# Designing a minibinder against a plant thioesterase

The target is acyl-coenzyme A thioesterase 13-like isoform X1 from Tarenaya hassleriana.

Target sequence: MEKGDKAIRTARKYLRDAAQGRGASHVESIFLHGLELVHVGRGIVLCHLRITDRVLDGEGNWSVGAIAAMIDTIGPVTTFTYDDGRPHATVDCNSSFLSTAKIHEEVEIEGKVVGRNGELKSAKVEIRRRGNGDLMATGRLWMAPLNINLTSKASEFLSKL

Starting minibinder: MTREEKNELIKIAFEAIKKETGGRLSDADARFMAYLFINKLQFRQFLAEANGESPKAISKSEVERQAAKLVRELKAESDPDFDPREAFAYLRRL

Co-folded model of the target and the binder:
Amino acid sequence: MEKGDKAIRTARKYLRDAAQGRGASHVESIFLHGLELVHVGRGIVLCHLRITDRVLDGEGNWSVGAIAAMIDTIGPVTTFTYDDGRPHATVDCNSSFLSTAKIHEEVEIEGKVVGRNGELKSAKVEIRRRGNGDLMATGRLWMAPLNINLTSKASEFLSKL
Amino acid sequence: MTREEKNELIKIAFEAIKKETGGRLSDADARFMAYLFINKLQFRQFLAEANGESPKAISKSEVERQAAKLVRELKAESDPDFDPREAFAYLRRL
């Protein structure tokens, strides 16, 4: 109970810092800039993002690389909130990129833990256009806890994403 | 790996990718490709450790070499006009 509440507060702080330009790396500060947190709970993260010129590809679309990076950030953060603040690393990922967005469009990003197999947890990330709810991208991640030297490596992973 | 160390490795990967693609990737796509590539290296190192192996540390020269190799593999897998979306899809499957 108390560990779960701390995990949620930690995840919320991590995403807020990244949204304000204090991400774990320079690139995270680019693709997470302006992220709006709608809800962060146990095993669920819901965010909104307005697409800016910083993340566009050469054709003026939200870069597929940025979409992939978003999936790889939200999935592990969501699992962190589910498993009482134990950091996890992705051991398998399957993604589908159905469409993208233009500058100034808004998207909704939802991460949700959807399964487990022993210590492995499965998270699903869905990205939808806010205007009509059309599915734009999905990711399914399987993740394993970091067991050895977890505290320092895990804190660095989450605080620096 | 510290924030500064990760940023430096990403920069090295970015420069190698830009050089090897001959400018065919926009700066934004090259930056995201470098980021995803470094994350993939960290992931592979984590798996090796979890399997009881003692993997080598990720060095700057090894990042440069492997990023250049990644681009050459992408060129072999796609047509001559190097499509960024195909490149990201390939990277995700590795």
């Amino acid at each position: 109970m108390e560990k779960g509440d701390k995990a949620i507060r930690t995840a919320r702080k991590y995403l807020r810092d990244a949204a304000q330009g204090r991400g774990a790396s320079h690139v995270e500060s680019i693709f997470l800039h302006g992220l709006e947190l709608v809800h962060v709970g146990r095993g669920i993260v819901l965010c909104h993002l307005r697409i800016t010129d910083r993340v566009l590809d050469g054709e003026g679309n939200w870069s597929v690389g940025a979409i992939a990076a978003m999936i790889d950030t939200i999935g592990p953060v969501t699992t962190f909130t589910y498993d009482d603040g134990r950091p996890h690393a992705t051991v398998d990922c399957n993604s589908s990129f159905l469409s993208t967005a233009k500058i100034h469009e808004e998207v909704e990003i939802e991460g949700k833990v959807v399964g487990r197999n022993g210590e492995l947890k499965s998270a699903k990330v869905e990205i939808r256009r806010r205007g009509n709810g059309d599915l734009m991208a999905t990711g399914r991640l399987w993740m394993a806890p970091l067991n050895i030297n977890l505290t320092s490596k895990a804190s660095e992973f989450l605080s620096k994403l | 790996m510290t924030r500064e160390e990760k940023n430096e490795l990403i920069k090295i990967a970015f420069e190698a990718i830009k050089k090897e693609t001959g400018g065919r990737l926009s700066d934004a796509d090259a930056r995201f490709m470098a980021y995803l590539f470094i994350n993939k290296l960290q992931f592979r190192q984590f798996l090796a450790e979890a399997n009881g192996e003692s993997p080598k540390a990720i060095s700057k020269s090894e990042v440069e070499r492997q990023a250049a190799k990644l681009v050459r593999e992408l060129k072999a897998e796609s047509d001559p006009d190097f499509d960024p979306r195909e490149a990201f899809a390939y990277l995700r499957r590795l």

All structures and binding effects here are model predictions, and none is an experimental finding.

## The edges of the interface

The first design, Leu47Ile in the binder's second helix, is predicted to be neutral. Leu47 makes no consistent contact, while isoleucine reaches the target's Leu146. Small contacts also come and go elsewhere, and the starting sequence stays.

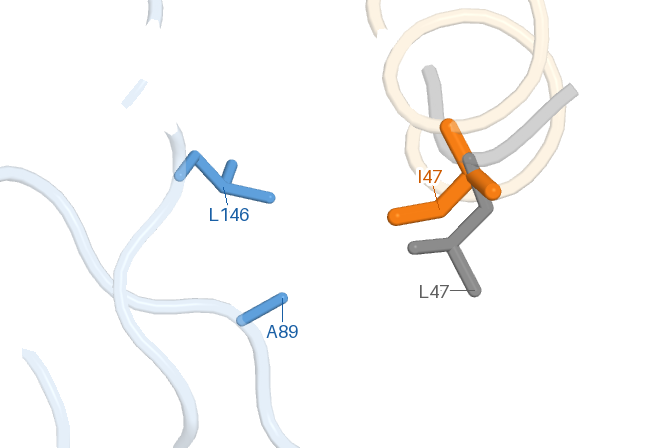
Leu47Ile near target Ala89 and Leu146, with the old binder overlaid on the new pose, the old side chain gray, the new one orange and target residues blue. These views use one predicted model apiece and draw its polar contacts as dashes; the text follows the consensus of the predictions, so the two can differ.

Arg3Phe, in the binder's first helix, gives a better predicted binder. Arginine hydrogen-bonds to the backbone of target Gly23 and lies against Ala24 and Ser25. Phenylalanine gives up that bond but extends the packing to His26, to which the binder's Asn7 gains a hydrogen bond. A hydrophobic side chain may cover this stretch better than a charged one. This becomes the best design so far, and the next mutations build on it.

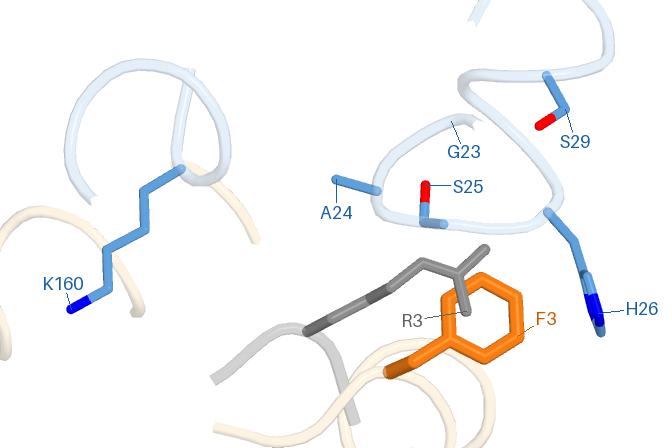
Arg3Phe beside target Gly23, Ala24, Ser25 and His26.

## Helices 4 and 2 against the target

Phe88Leu, in the binder's fourth helix, is expected to reduce affinity. Phenylalanine spans target Val64, Gly65, Ala68 and Phe97. Leucine keeps the first three but falls short of Phe97, suggesting that the ring's reach matters. Phe88 stays.

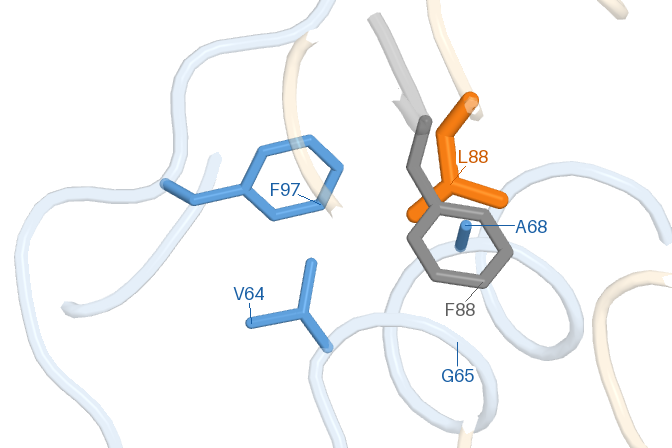
Phe88Leu with target Val64, Gly65, Ala68 and Phe97.

In helix 2, Gln42Tyr is predicted to be deleterious. Glutamine rests against the target's Lys160, whereas tyrosine finds no lasting partner, and the binder's Phe46 loses Lys160 too. The rigid ring may fit poorly beside that flexible lysine, and it is not kept.

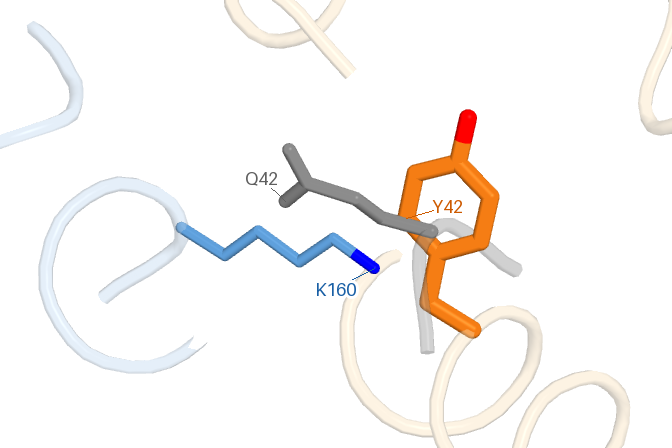
Gln42Tyr near target Lys160.

Arg31Tyr, earlier in the same helix, is expected to hurt badly. Arginine lies against target Val27, and tyrosine keeps that contact while adding Ile30. Elsewhere, though, the binder loses contacts from Lys6 to target Ser25, Asn7 to His26, and Phe43 to Phe157. The ring may gain its local packing at the expense of the wider fit, so Arg31 remains.

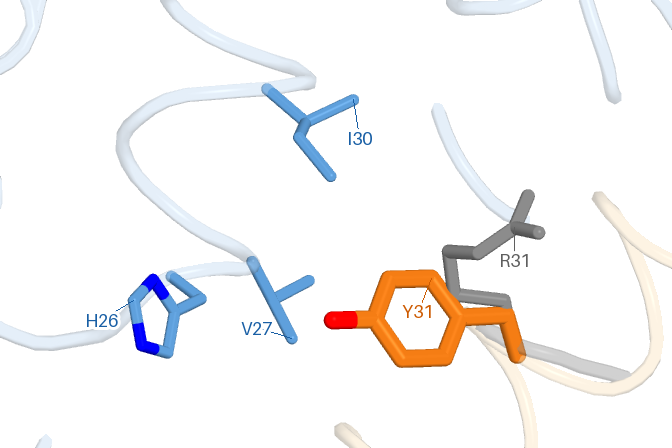
Arg31Tyr with target His26, Val27 and Ile30.

Asn39Tyr, in the middle of helix 2, makes a far poorer predicted binder. Asparagine sits against the target's terminal Leu161 and hydrogen-bonds to its backbone. With tyrosine, the binder can no longer be placed reliably. A large ring may not fit where the small amide does, and Asn39 is retained.

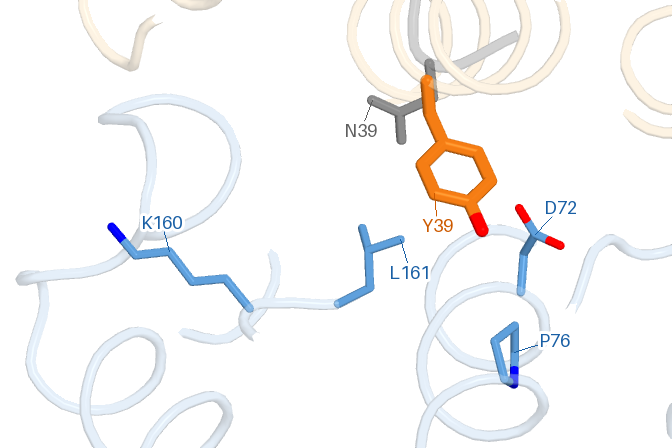
Asn39Tyr near target Asp72, Pro76, Lys160 and Leu161.

## Around target Ser25 and Gly65

Lys6Ser, in helix 1, is predicted to destabilize the complex severely. Lysine leans on target Ser25, and the serine version has no well-defined binding position. Serine is shorter and less favorable in a helix, which could contribute, but the modest contact at stake does not explain so large an effect. Lys6 stays.

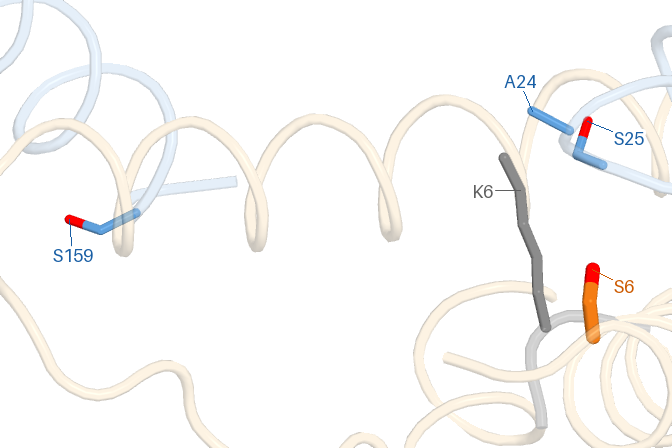
Lys6Ser near target Ala24, Ser25 and Ser159.

Phe32Tyr adds a hydroxyl in helix 2 and is expected to reduce affinity sharply. Phenylalanine nestles against target Val27, Phe31, Ser63, Gly65 and Ala66. Tyrosine keeps Phe31 and Gly65 but moves toward Ala68, Ala69 and Asp72, hydrogen-bonding to the last. The binder shifts, and helix 1 loses contacts with target Ser25 and His26. The original, largely nonpolar site probably cannot accommodate the hydroxyl, and the mutation is dropped.

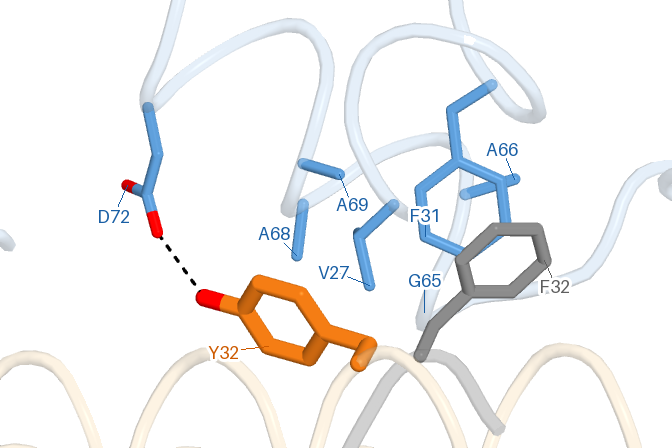
Phe32Tyr with target Val27, Phe31, Gly65, Ala69 and Asp72.

One helical turn away, Asp29Phe is predicted to be strongly deleterious. Aspartate sits near the like charge of target Asp57, but it also hydrogen-bonds to Ser63 and the backbone of Val64 and Gly65. Phenylalanine cannot make those bonds, and the modelled docking becomes uncertain. The bonds likely outweigh any repulsion, so Asp29 is kept.

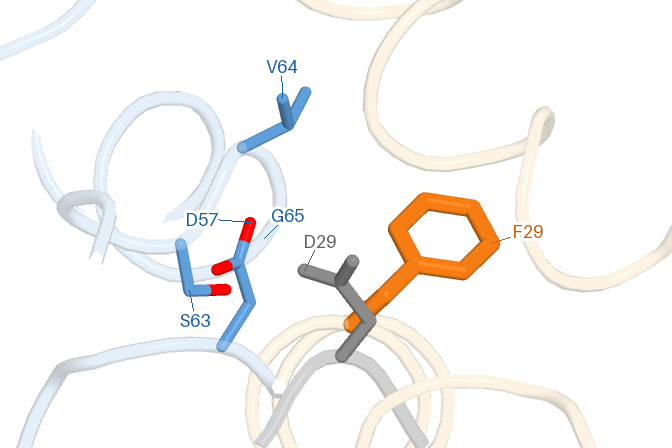
Asp29Phe, overlaid on the earlier design's pose, near target Asp57, Ser63, Val64 and Gly65.

## Near target Asp72 and Phe97

Arg92Met, in helix 4, is expected to enhance affinity. Arginine forms a salt bridge with target Asp72 and a hydrogen bond with Ser95, while touching Ile71 and Cys93. Methionine loses both polar links but still lies against Ile71, Asp72 and Cys93, and adds Ala68. The binder's Arg93 also picks up a salt bridge with target Asp92. Burying a charge is costly, which may be why a flexible nonpolar chain suits this spot. With Phe3 and Met92, this is now the best design so far and the base for what follows.

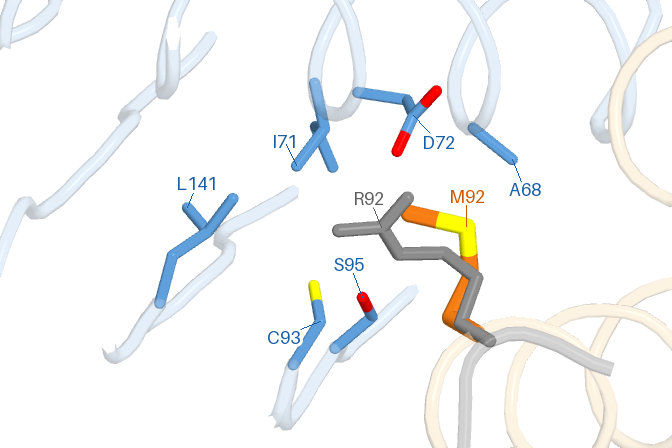
Arg92Met with target Ala68, Ile71, Asp72, Cys93 and Ser95.

Leu36Ile, in helix 2, leaves predicted affinity about where it was. Leucine touches target Ala68 and Asp72, and isoleucine touches Ala68 and Ala69. Either shape seems able to cover this patch, and Leu36 stays.

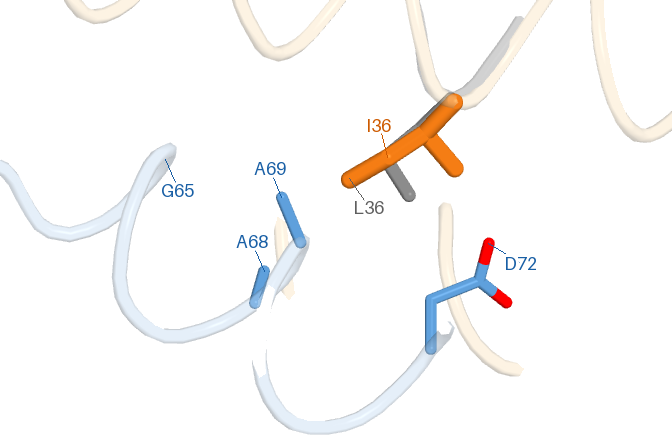
Leu36Ile with target Gly65, Ala68, Ala69 and Asp72.

Arg85Lys, in helix 4, is expected neither to help nor to hurt. Both side chains rest on target Phe97, and lysine adds a hydrogen bond to the backbone of Leu98. Such a bond may do little more than replace one with water, and the mutation is not adopted.

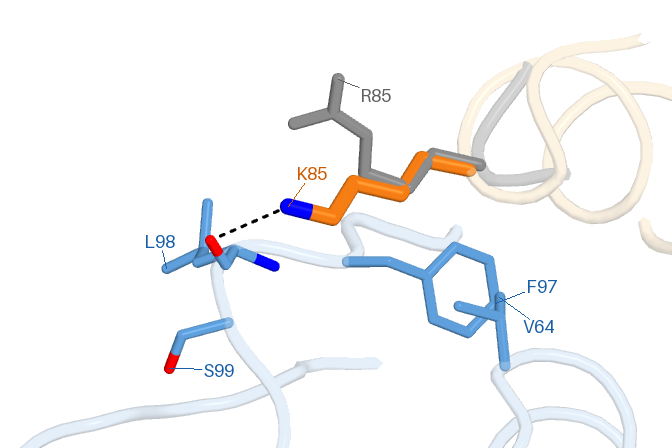
Arg85Lys near target Val64, Phe97, Leu98 and Ser99.

## Hydrophobic patches across the site

Back in helix 1, Phe3Leu makes a comparable predicted binder. Leucine keeps target Ala24 and Ser25 and trades His26 for Gly23. Since it matches phenylalanine, the earlier gain over arginine probably reflects hydrophobic character more than the ring itself. Phe3 remains.

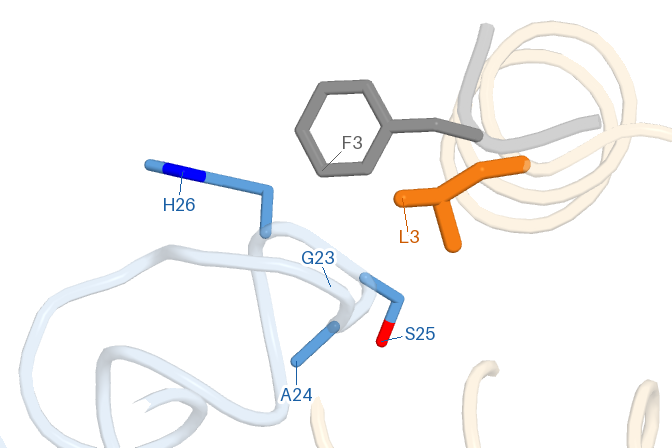
Phe3Leu beside target Gly23, Ala24, Ser25 and His26.

Leu47Phe, in helix 2, has no clear effect on predicted binding. In the best design so far, leucine touches target Leu158, while phenylalanine reaches Ala89 and Val91 instead. This position seems to accept several hydrophobic shapes, each finding different neighbors, and Leu47 is kept.

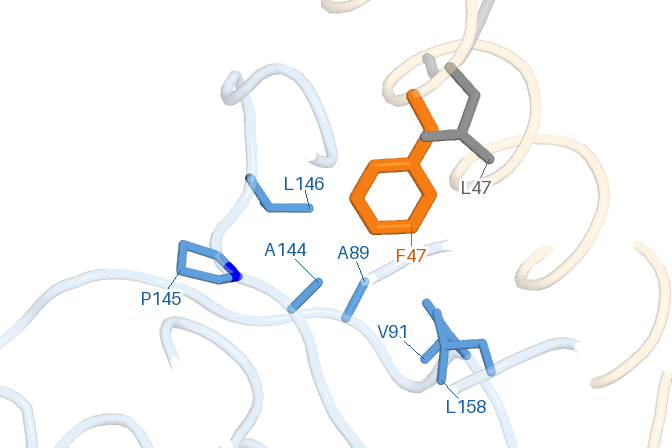
Leu47Phe near target Ala89, Val91, Leu146 and Leu158.

A turn earlier, Phe43Leu is predicted to be neutral. Phenylalanine contacts target Ala89 and Leu158, and the smaller leucine retains only Ala89. The contact with Leu158 appears to contribute little, though Phe43 stays in place.

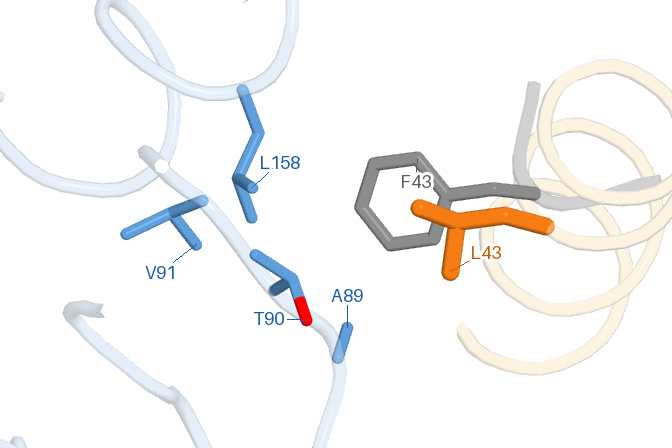
Phe43Leu with target Ala89, Thr90, Val91 and Leu158.

Arg85Gln removes a charge from helix 4 and is expected to leave affinity largely unchanged. Glutamine lies on target Phe97 just as arginine and lysine do, suggesting that a fairly long side chain is enough, charged or not. Arg85 is retained.

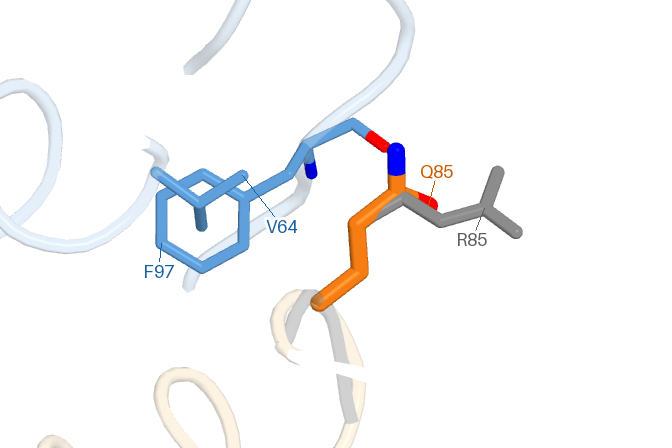
Arg85Gln near target Val64 and Phe97.

With Phe32Met in helix 2, the complex is predicted to be about equally stable. Methionine keeps phenylalanine's contacts with target Val27, Phe31, Gly65 and Ala66, losing only Ser63. Set beside tyrosine, this suggests that the site needs a well-fitting nonpolar group, which need not be aromatic. Phe32 stays.

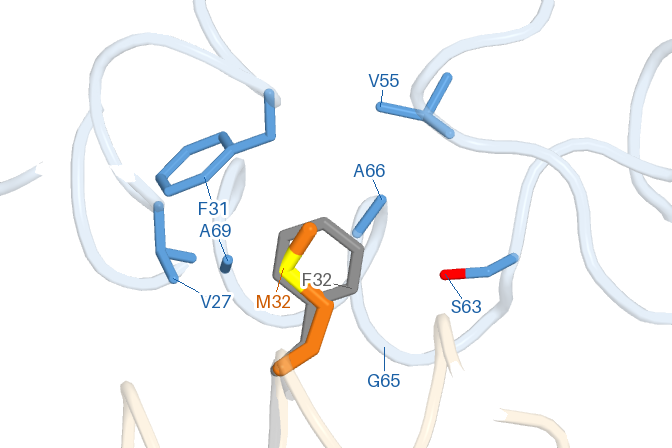
Phe32Met with target Val27, Phe31, Ser63, Gly65 and Ala66.

## The whole interface

The best design overall is Arg3Phe + Arg92Met, a far better predicted binder than the starting sequence.

Final minibinder: MTFEEKNELIKIAFEAIKKETGGRLSDADARFMAYLFINKLQFRQFLAEANGESPKAISKSEVERQAAKLVRELKAESDPDFDPREAFAYLMRL

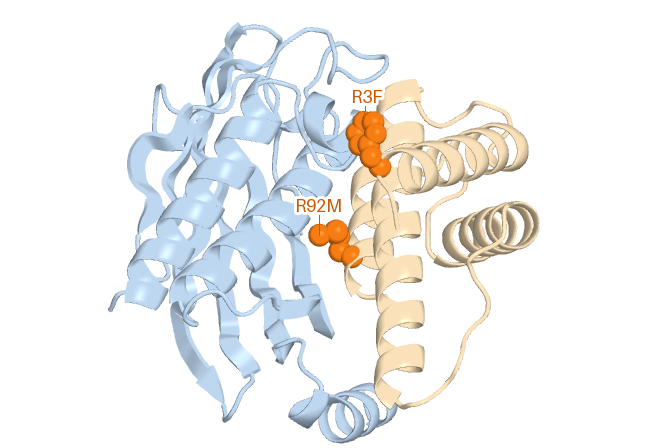
The final complex, with the target pale blue, the binder pale orange and the side chains of Arg3Phe + Arg92Met as orange spheres.

The predictions favor hydrophobic side chains at several anchor points on the binder: phenylalanine or leucine at 3 against target Ala24 and Ser25, phenylalanine or methionine at 32 against Val27 and Phe31, phenylalanine at 88 to reach Phe97, and methionine at 92 beside Ala68 and Ile71.

They also favor keeping the binder's polar Asp29, which bonds to target Ser63 and nearby backbone, and Asn39, which bonds to Asp72 in the final model, along with Lys6, Arg31 and Gln42. The binder's Asn7 and Tyr35 add hydrogen bonds to target His26 and Glu28, but neither is varied here. Binder positions 36, 43 and 47 tolerate the hydrophobic swaps tried, and 85 accepts lysine or glutamine.

The changes to avoid, by these predictions, are tyrosine at 31, 32, 39 or 42, phenylalanine at 29, serine at 6 and leucine at 88. A new local contact is no assurance of a better design, especially when it disturbs the fit elsewhere.